Scientist: What surface does the antibody cover on this glutaredoxin family protein from a Chloroflexia bacterium?

Colleague: The modelled site spans parts of two helices, some strand and the adjoining loops. Every structure and binding outcome here comes from computation, with nothing measured.

Scientist: The target is: MPNMQSKPILYTQADCAESAKVRSWLTDHGIDFTERDASADVEAAQTLAATGTFATPLLVTEKTKVLGFRPEALEVALQLSG

The starting antibody Fv is: VH: QVQLVESGGGVVQPGRSLRLSCAASGFTFSKSSMHWVRQAPGKGLEWVAIIAYDGSKKYYADSVKGRFTISRDNSKNTLHLQMNSLRAEDTAIYYCARFGYDEELGEILSAMDVWGQGTTVTVSS VL: QSVLTQPPSVSEAPRQRVTISCSGSSSNIGRNDVNWYQQFPGKAPKLLIYYDDERASGVSDRFSGSKSGTSASLAISGLQSEDEAYYYCAAWDLSLDGRVFGGGTKLTVL

Folding the sequences together gives this model.
Amino acid sequence: MPNMQSKPILYTQADCAESAKVRSWLTDHGIDFTERDASADVEAAQTLAATGTFATPLLVTEKTKVLGFRPEALEVALQLSG
Amino acid sequence: QVQLVESGGGVVQPGRSLRLSCAASGFTFSKSSMHWVRQAPGKGLEWVAIIAYDGSKKYYADSVKGRFTISRDNSKNTLHLQMNSLRAEDTAIYYCARFGYDEELGEILSAMDVWGQGTTVTVSS
Amino acid sequence: QSVLTQPPSVSEAPRQRVTISCSGSSSNIGRNDVNWYQQFPGKAPKLLIYYDDERASGVSDRFSGSKSGTSASLAISGLQSEDEAYYYCAAWDLSLDGRVFGGGTKLTVL
């Protein structure tokens, strides 16, 4: 049966060191995610503006939005057991 | 306590300019995006502009584009709205508001959780 | 003209339940979070609901939000005279590159 859960989306910007940290962290934890570059993608920039933060990295799941490189918050948002 | 206080409203003739200010206290101003929202007498709320936490991005309602400029000074915890070429339809109470951010949880509310009391702008001949 | 459509007024008896609708499109409510605000005469707006259905701090559980497709609703149960106010929905609109508010709904408790 198809998996109805949405993939998390990571919003990043060019030359953002914290975006690189979250990307590496997600990859190291085997998380399947979609990356959207707000520096190059107008729709990604608009969506980031809609969140009101304008800051990256922003990880978006169905129920929460986590700003910055915050491993404990990322674990909770992604429902990891630790 | 979190507080926003607007100032700079007044009565002006069409075509003139005003500059509104919003003083912020009780929170980390430099981490919050800020908004201006206005309300004409007897009418509903109309969003005017938003500025990113660091001032790098700005968006405006079509009704004010090219005439109004939003800005911020994070060293003084102030938000501004420069209003040029004022028209009668700009007559309103102008509120500043912040987008909520929970620093402890790293969570964005994506909503205006704190508003100022407003400052009144009247544009009439 | 409001991009988000709300009824201009609703009324209901004390202790009853009322809903306030907010109709939008795929460029706003269909893709973005809905907020709800309460405004008493002469006062600044107050946040009630964010993320479609999350209550802001200090908001009674008599208030609830919901969203289906491109429409949203605010429900108020156990109506009290203190609930008489204007209620506004809001969302970001991707076509306008900005926030949009509904026209506001005046709630009267009869």
């Amino acid at each position: 049966m198809p998996n109805m859960q949405s993939k998390p989306i990571l919003y990043t910007q060019a030359d953002c060191a914290e975006s690189a940290k979250v990307r590496s962290w997600l990859t190291d934890h085997g998380i399947d995610f979609t990356e959207r570059d707000a520096s190059a993608d107008v729709e990604a920039a608009q969506t980031l503006a809609a969140t009101g933060t304008f800051a990256t990295p922003l990880l978006v799941t169905e129920k929460t939005k986590v700003l910055g490189f915050r491993p404990e918050a990322l674990e909770v948002a992604l429902q990891l057991s630790g | 306590q979190v507080q926003l206080v607007e100032s700079g409203g007044g009565v002006v003739q069409p075509g003139r300019s005003l500059r509104l200010s919003c003083a912020a206290s009780g929170f980390t101003f430099s981490k919050s995006s800020m908004h201006w929202v206005r309300q004409a007498p007897g009418k509903g709320l109309e969003w005017v502009a938003i500025i990113a936490y660091d001032g790098s991005k700005k968006y405006y309602a079509d009704s004010v584009k090219g005439r109004f400029t939003i800005s911020r000074d994070n060293s003084k915890n102030t938000l501004h709205l420069q209003m040029n070429s004022l028209r009668a339809e700009d007559t309103a109470i102008y509120y500043c508001a912040r987008f909520g951010y929970d620093e402890e949880l790293g969570e964005i509310l994506s909503a205006m959780d704190v508003w100022g009391q407003g400052t009144t702008v009247t544009v009439s001949s | 003209q409001s991009v988000l459509t709300q009824p201009p007024s609703v009324s209901e008896a004390p202790r009853q339940r009322v809903t306030i609708s907010c109709s939008g499109s795929s460029s706003n409510i269909g893709r973005n979070d809905v907020n709800w605000y309460q405004q008493f005469p002469g006062k600044a707006p107050k946040l009630l609901i964010y993320y479609d259905d999350e209550r802001a701090s200090g908001v009674s559980d008599r208030f609830s939000g919901s969203k289906s497709g491109t429409s949203a609703s605010l429900a108020i149960s156990g109506l009290q005279s203190e609930d008489e106010a204007y209620y506004y929905c809001a969302a970001w609109d991707l076509s306008l590159d900005g926030r949009v508010f509904g026209g506001g709904t005046k709630l009267t408790v009869l």

I number each chain sequentially, marking heavy residues H: and light residues L:, with target residues unprefixed. The first candidate combines H:Y101->W and H:S110->E in CDR-H3 with L:R99->Y in CDR-L3. The start has no reliable pose, so their contacts are unknown. Does this variant hold the target more tightly?

Colleague: Seemingly not; its predicted grip loosens. It finds no dependable pose either, so no contact explains the loss.

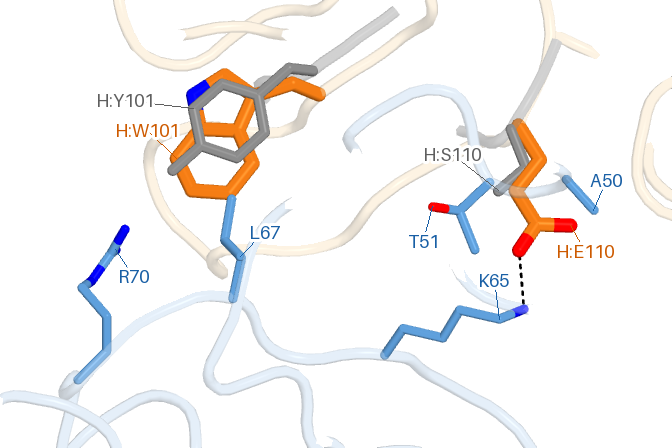
H:S110->E and H:Y101->W beside target A50, T51, K65, L67 and R70, with old side chains gray, new ones orange and target residues blue. These views use one predicted model apiece and draw its polar contacts as dashes; the text goes by what most predictions agree on, which may be fewer bonds.

Scientist: Next come H:G106->W and H:S110->N, both in CDR-H3. True or false: this binds less tightly than the start.

Colleague: True, by prediction. Its placement remains uncertain, and I cannot separate the two mutations.

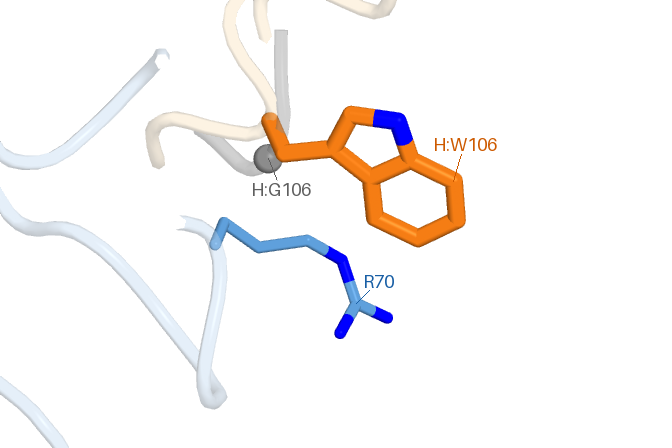
H:G106->W near target R70.

Scientist: Is H:S33->G, in CDR-H1, an upgrade?

Colleague: No, a predicted downgrade. Glycine gives up a hydroxyl and adds flexibility, but without a trustworthy pose I cannot say which matters.

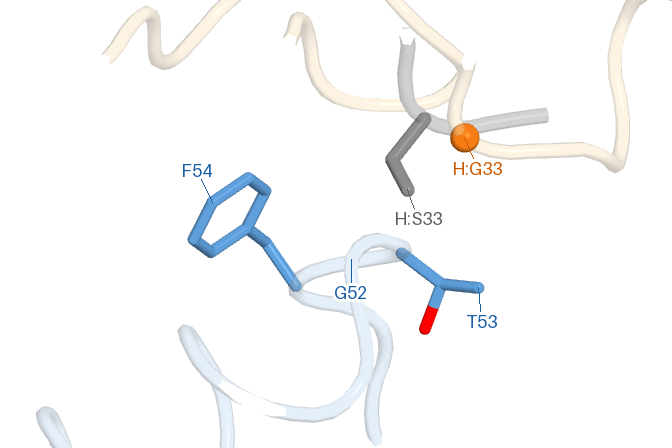
H:S33->G beside target G52, T53 and F54.

Scientist: Take H:I108->V in CDR-H3 with L:L94->D in CDR-L3, again without known contacts. Does that hold on more tightly?

Colleague: Seemingly yes, with a large predicted gain, and it becomes the parent sequence. A clear pose emerges: H:V108 rests against T53 and forms a backbone-to-backbone hydrogen bond with K65, as though pairing with the target's strand. L:D94 makes no lasting contact, though swapping an exposed leucine for aspartate might suit its loop. Neither mutation can claim the gain alone.

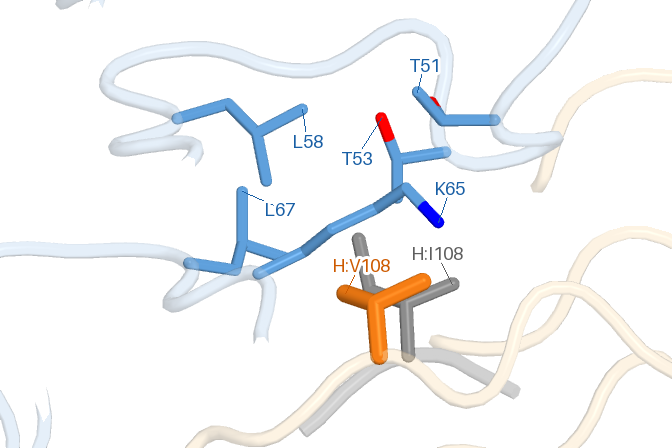
H:I108->V among target T51, T53, L58, K65 and L67.

Scientist: Now H:S33->N and L:D97->R. The serine hydrogen-bonds to the G52 backbone and leans on F54, while the CDR-L3 aspartate has no stable partner. True or false: binding is weaker than the parent's.

Colleague: True, it is predicted to be weaker. H:N33 keeps both interactions and L:R97 just grazes Q46, so the contacts leave the decline unexplained.

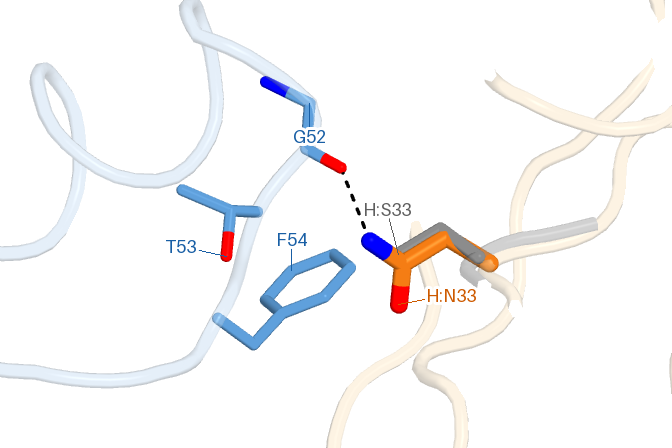
H:S33->N beside target G52, T53 and F54.

Scientist: H:V108 sits against T53 and bonds to K65, and L:W92 in CDR-L3 covers A49 and A50. Is H:V108->Y with L:W92->V an upgrade?

Colleague: No, a severe downgrade in the predictions, with no reliable pose left. Tyrosine may crowd the strand, while valine may be too small to cover the alanines. Either could be responsible.

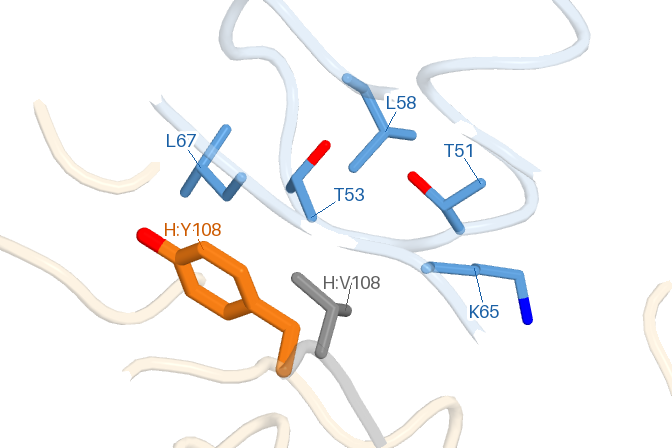
H:V108->Y laid onto the parent's pose, among target T51, T53, L58, K65 and L67.

Scientist: H:G106 makes a backbone-to-backbone hydrogen bond with L67. Does H:G106->K tighten the hold?

Colleague: Seemingly not; the predicted grip loosens sharply and the pose becomes uncertain. This mutation stands alone, so the position matters. Glycine probably permits a backbone shape or close approach that a side chain hinders, and lysine also brings positive charge near R70.

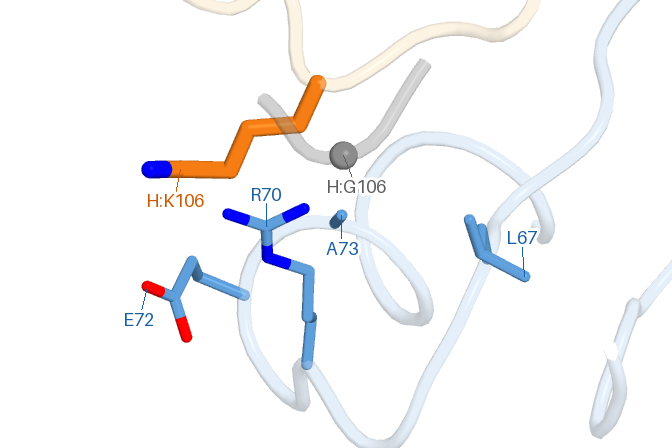
H:G106->K near target L67, R70, E72 and A73.

Scientist: Consider H:V108->T, at the T53 and K65 contact, with L:D33->T, where the CDR-L1 aspartate forms a salt bridge with K65. True or false: this binds less tightly.

Colleague: True, far less tightly in the model, which cannot settle on a pose. Threonine at L:33 cannot balance the lysine's charge, and at H:108 it replaces a methyl with a hydroxyl that may dislike burial. Their shares are unknown.

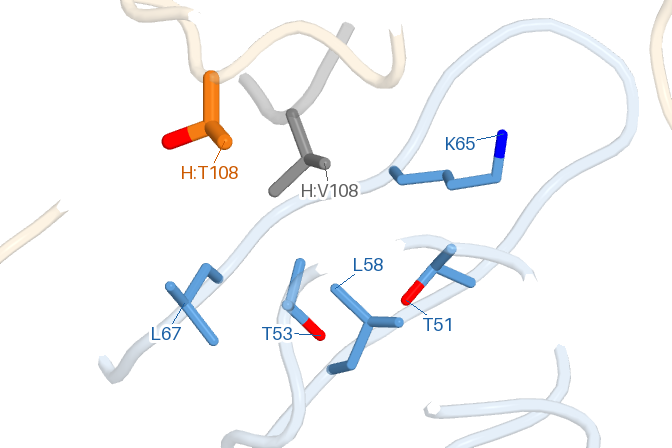
H:V108->T laid onto the parent's pose, among target T51, T53, L58, K65 and L67.

Scientist: H:I50 in CDR-H2 lies against F54. Is H:I50->W an upgrade?

Colleague: No, a large predicted downgrade, and the binder loses its clear placement. Two aromatic rings might look like good partners, but tryptophan probably takes up room that F54 needs.

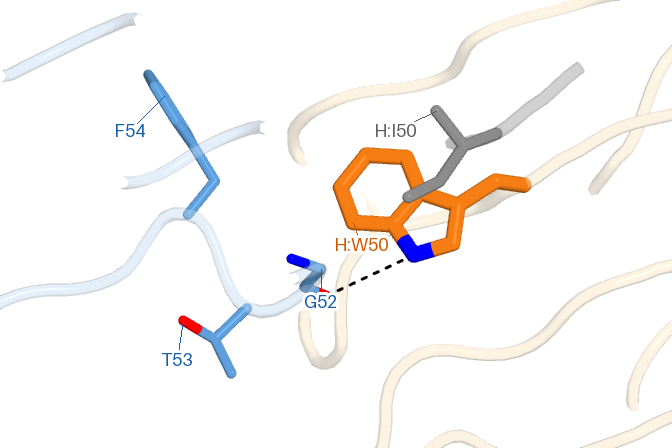
H:I50->W beside target G52, T53 and F54.

Scientist: H:F99 in CDR-H3 touches T51 and G52. Does H:F99->M, together with H:V108->I at the T53 and K65 contact, hold on more tightly?

Colleague: Seemingly not; the predicted grip stays similar, and the parent stands. H:M99 touches only G52, while H:I108 keeps valine's contacts and adds L67. A loss and a gain may cancel. Isoleucine fitting here also cautions against crediting the earlier leap to valine alone.

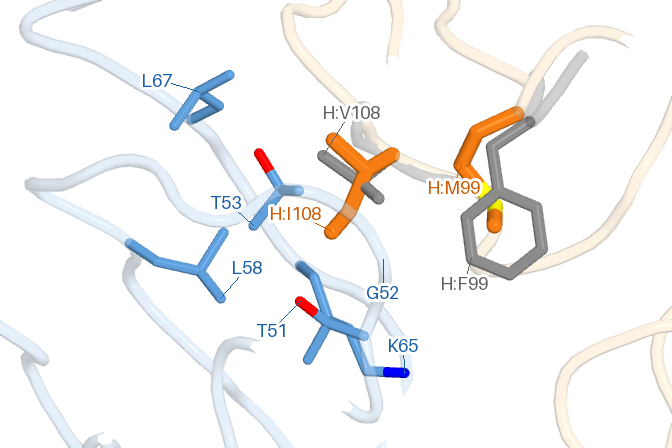
H:V108->I and H:F99->M among target T51, G52, T53, L58, K65 and L67.

Scientist: Next, H:V108->I comes with H:I50->Y, beside F54, and H:E103->G, where the CDR-H3 backbone hydrogen-bonds to R70. True or false: binding weakens.

Colleague: True, it is predicted to weaken greatly, with no convincing pose. Isoleucine was just tolerated, so I suspect the others. Tyrosine may crowd F54, as proposed for tryptophan, and glycine may slacken the loop.

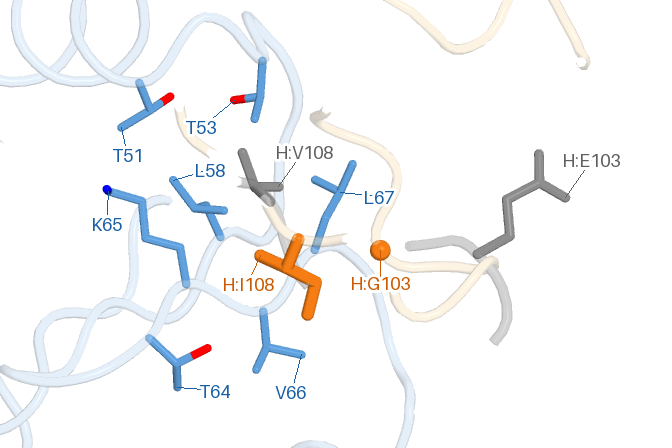
H:V108->I and H:E103->G laid onto the parent's pose, near target T53, T64, K65, V66 and L67.

Scientist: Is H:E103->P with L:W92->Y an upgrade? The glutamate bonds to R70 through its backbone, and the tryptophan covers A49 and A50.

Colleague: No, a computed downgrade. H:P103 keeps the bond and L:Y92 still meets both alanines, so the contacts give no clear reason. A smaller ring, or losing a negative charge near R70, could contribute.

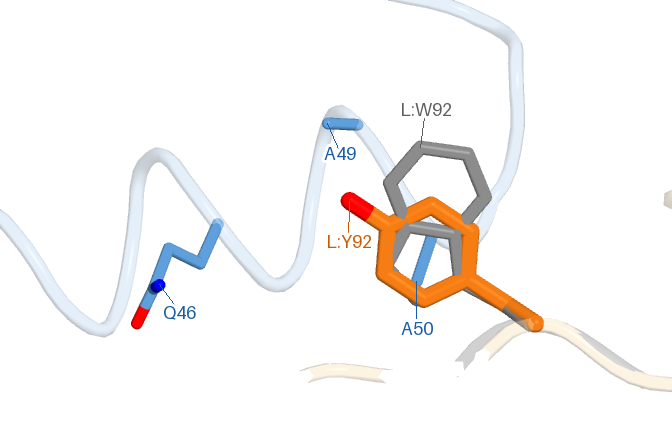
L:W92->Y beside target Q46, A49 and A50.

Scientist: Take H:F99->L and H:L105->F, both in CDR-H3. The phenylalanine meets T51 and G52, and the leucine brushes R70 and A73. Does this grip more tightly?

Colleague: Seemingly yes; predicted binding improves, and this is the new parent sequence. H:L99 meets G52 and T53, H:I50 now reaches G52 too, and H:F105 lightly touches V66, R70 and A73. Leucine may let the target's loop nestle closer, although neither mutation is isolated.

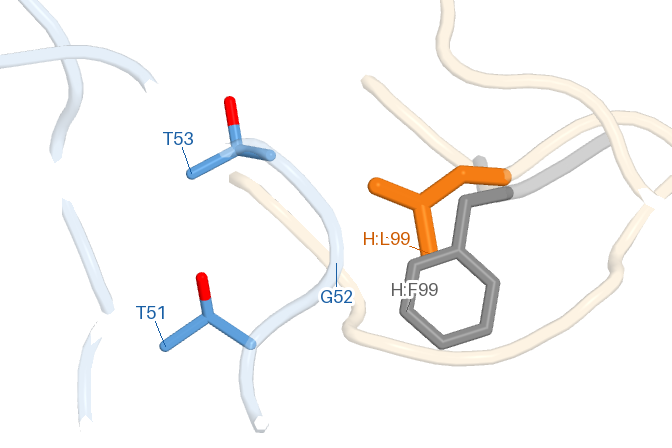
H:F99->L beside target T51, G52 and T53.

Scientist: Now H:S33->N and H:G106->P, whose old residues bond to the backbones of G52 and L67 respectively. True or false: this binds less tightly than the parent.

Colleague: True, by a wide predicted margin, and no firm pose survives. Proline lacks a backbone NH and restricts the loop's shape, which fits a need for glycine. However, the asparagine also appeared in an earlier weaker candidate and may share the blame.

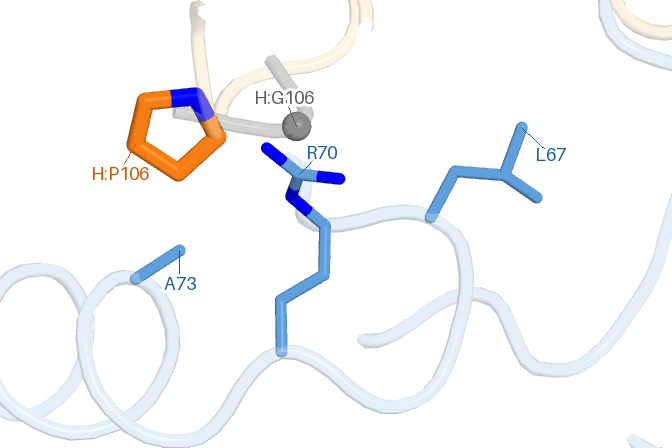
H:G106->P near target L67, R70 and A73.

Scientist: H:S32 in CDR-H1 has no consistent contact with the target. Is H:S32->Y an upgrade?

Colleague: Yes, a predicted upgrade, and it joins the parent sequence. The tyrosine makes no regular contact either, and H:V108 loses one it had picked up with L67. The contacts do not account for the gain; perhaps the ring steadies the antibody's own loops.

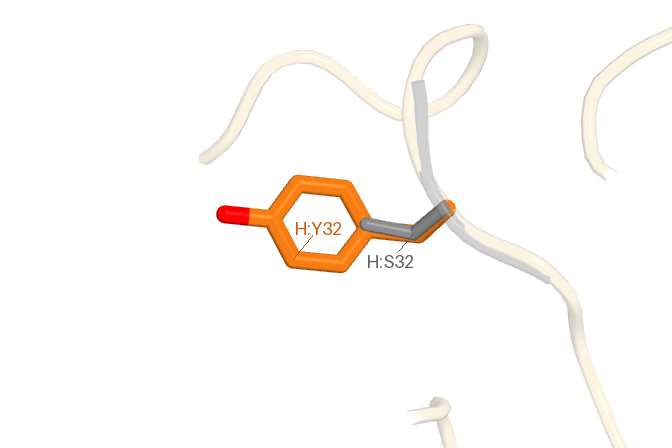
A close-up of H:S32->Y, with no target residue near enough to draw.

Scientist: Consider L:N32->V, L:Y51->T and L:W92->I. The CDR-L1 asparagine skims A50, the CDR-L2 tyrosine lies along K63, T64 and K65 and bonds to the K65 backbone, and the tryptophan covers A49 and A50. Does the hold tighten?

Colleague: Seemingly not; the predicted grip loosens drastically, leaving no credible pose. Two broad rings give way to short branched side chains, which probably cannot span the same surface. I cannot single out one mutation.

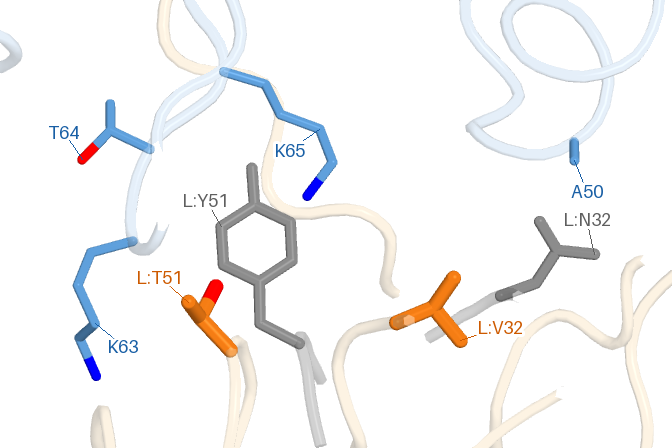
L:Y51->T and L:N32->V near target A50, K63, T64 and K65.

Scientist: Take H:Y53->F, H:F105->M and H:S110->D. The CDR-H2 tyrosine rests on A55, and the phenylalanine grazes V66, R70 and A73. The serine touches T51 and hydrogen-bonds to its backbone and to K65. True or false: this binds less tightly.

Colleague: False; it is predicted to bind more tightly, and all three mutations are kept. H:F53 still rests on A55, and H:M105 settles against E72, A73 and V76. H:D110 gives up the T51 hydrogen bond but presses against T51 and K65, forming a salt bridge with the lysine. Elsewhere, L:R31 gains contact with E43 and hydrogen bonds to its backbone and to T47, while H:Y59 loses A49. Flexible methionine fitting the helix and a second acid at K65 are plausible reasons, though inseparable here.

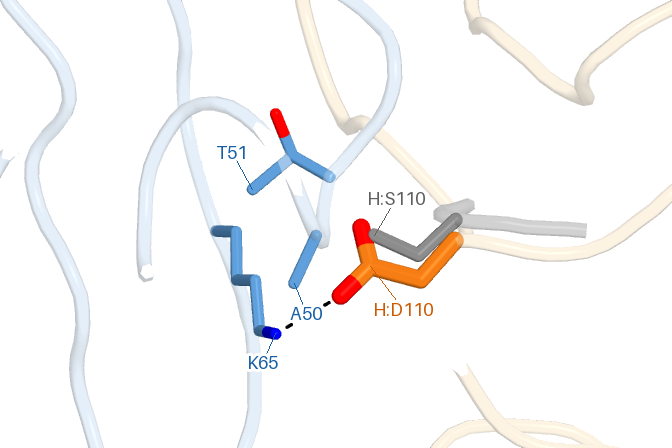
H:S110->D beside target A50, T51 and K65.

Scientist: Which design is best overall?

Colleague: That last candidate, with a confident modelled interface and far better predicted binding than the start. It carries H:S32->Y, H:Y53->F, H:F99->L, H:L105->M, H:I108->V, H:S110->D and L:L94->D, whose aspartate now touches Q46.

Its sequence is: VH: QVQLVESGGGVVQPGRSLRLSCAASGFTFSKYSMHWVRQAPGKGLEWVAIIAFDGSKKYYADSVKGRFTISRDNSKNTLHLQMNSLRAEDTAIYYCARLGYDEEMGEVLDAMDVWGQGTTVTVSS VL: QSVLTQPPSVSEAPRQRVTISCSGSSSNIGRNDVNWYQQFPGKAPKLLIYYDDERASGVSDRFSGSKSGTSASLAISGLQSEDEAYYYCAAWDDSLDGRVFGGGTKLTVL

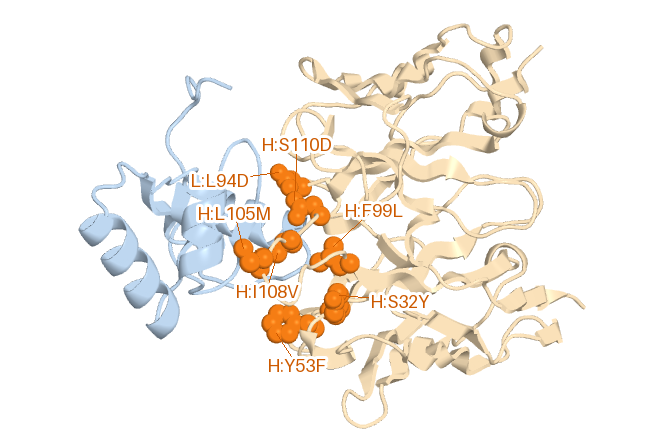
The whole final complex, with the target pale blue, the binder pale orange and side chains that differ from the start as orange spheres.

Scientist: What does this target want from a binder?

Colleague: The predictions favor a CDR-H3 that pairs backbone to backbone with K65 and L67, using glycine at H:106 and a compact hydrophobic residue, valine or isoleucine, at H:108. They favor acids around K65, at L:33 and H:110, and broad aromatics at L:Y51 along the strand and L:W92 over A49 and A50.

The loop from G52 to F54 appears to suit serine at H:33 and aliphatic side chains at H:50 and H:99. The best model also lays methionine at H:105 against the helix, holds R70 through H:Y101 and the backbones of H:E103 and H:E104, and benefits from tyrosine at H:32 without direct contact.

The clearest things to avoid are replacing H:G106 and putting a large ring at H:50. Shrinking the light-chain aromatics, removing the acid at L:33, and placing tyrosine or threonine at H:108 also look unfavorable, though that evidence comes only from combined mutations.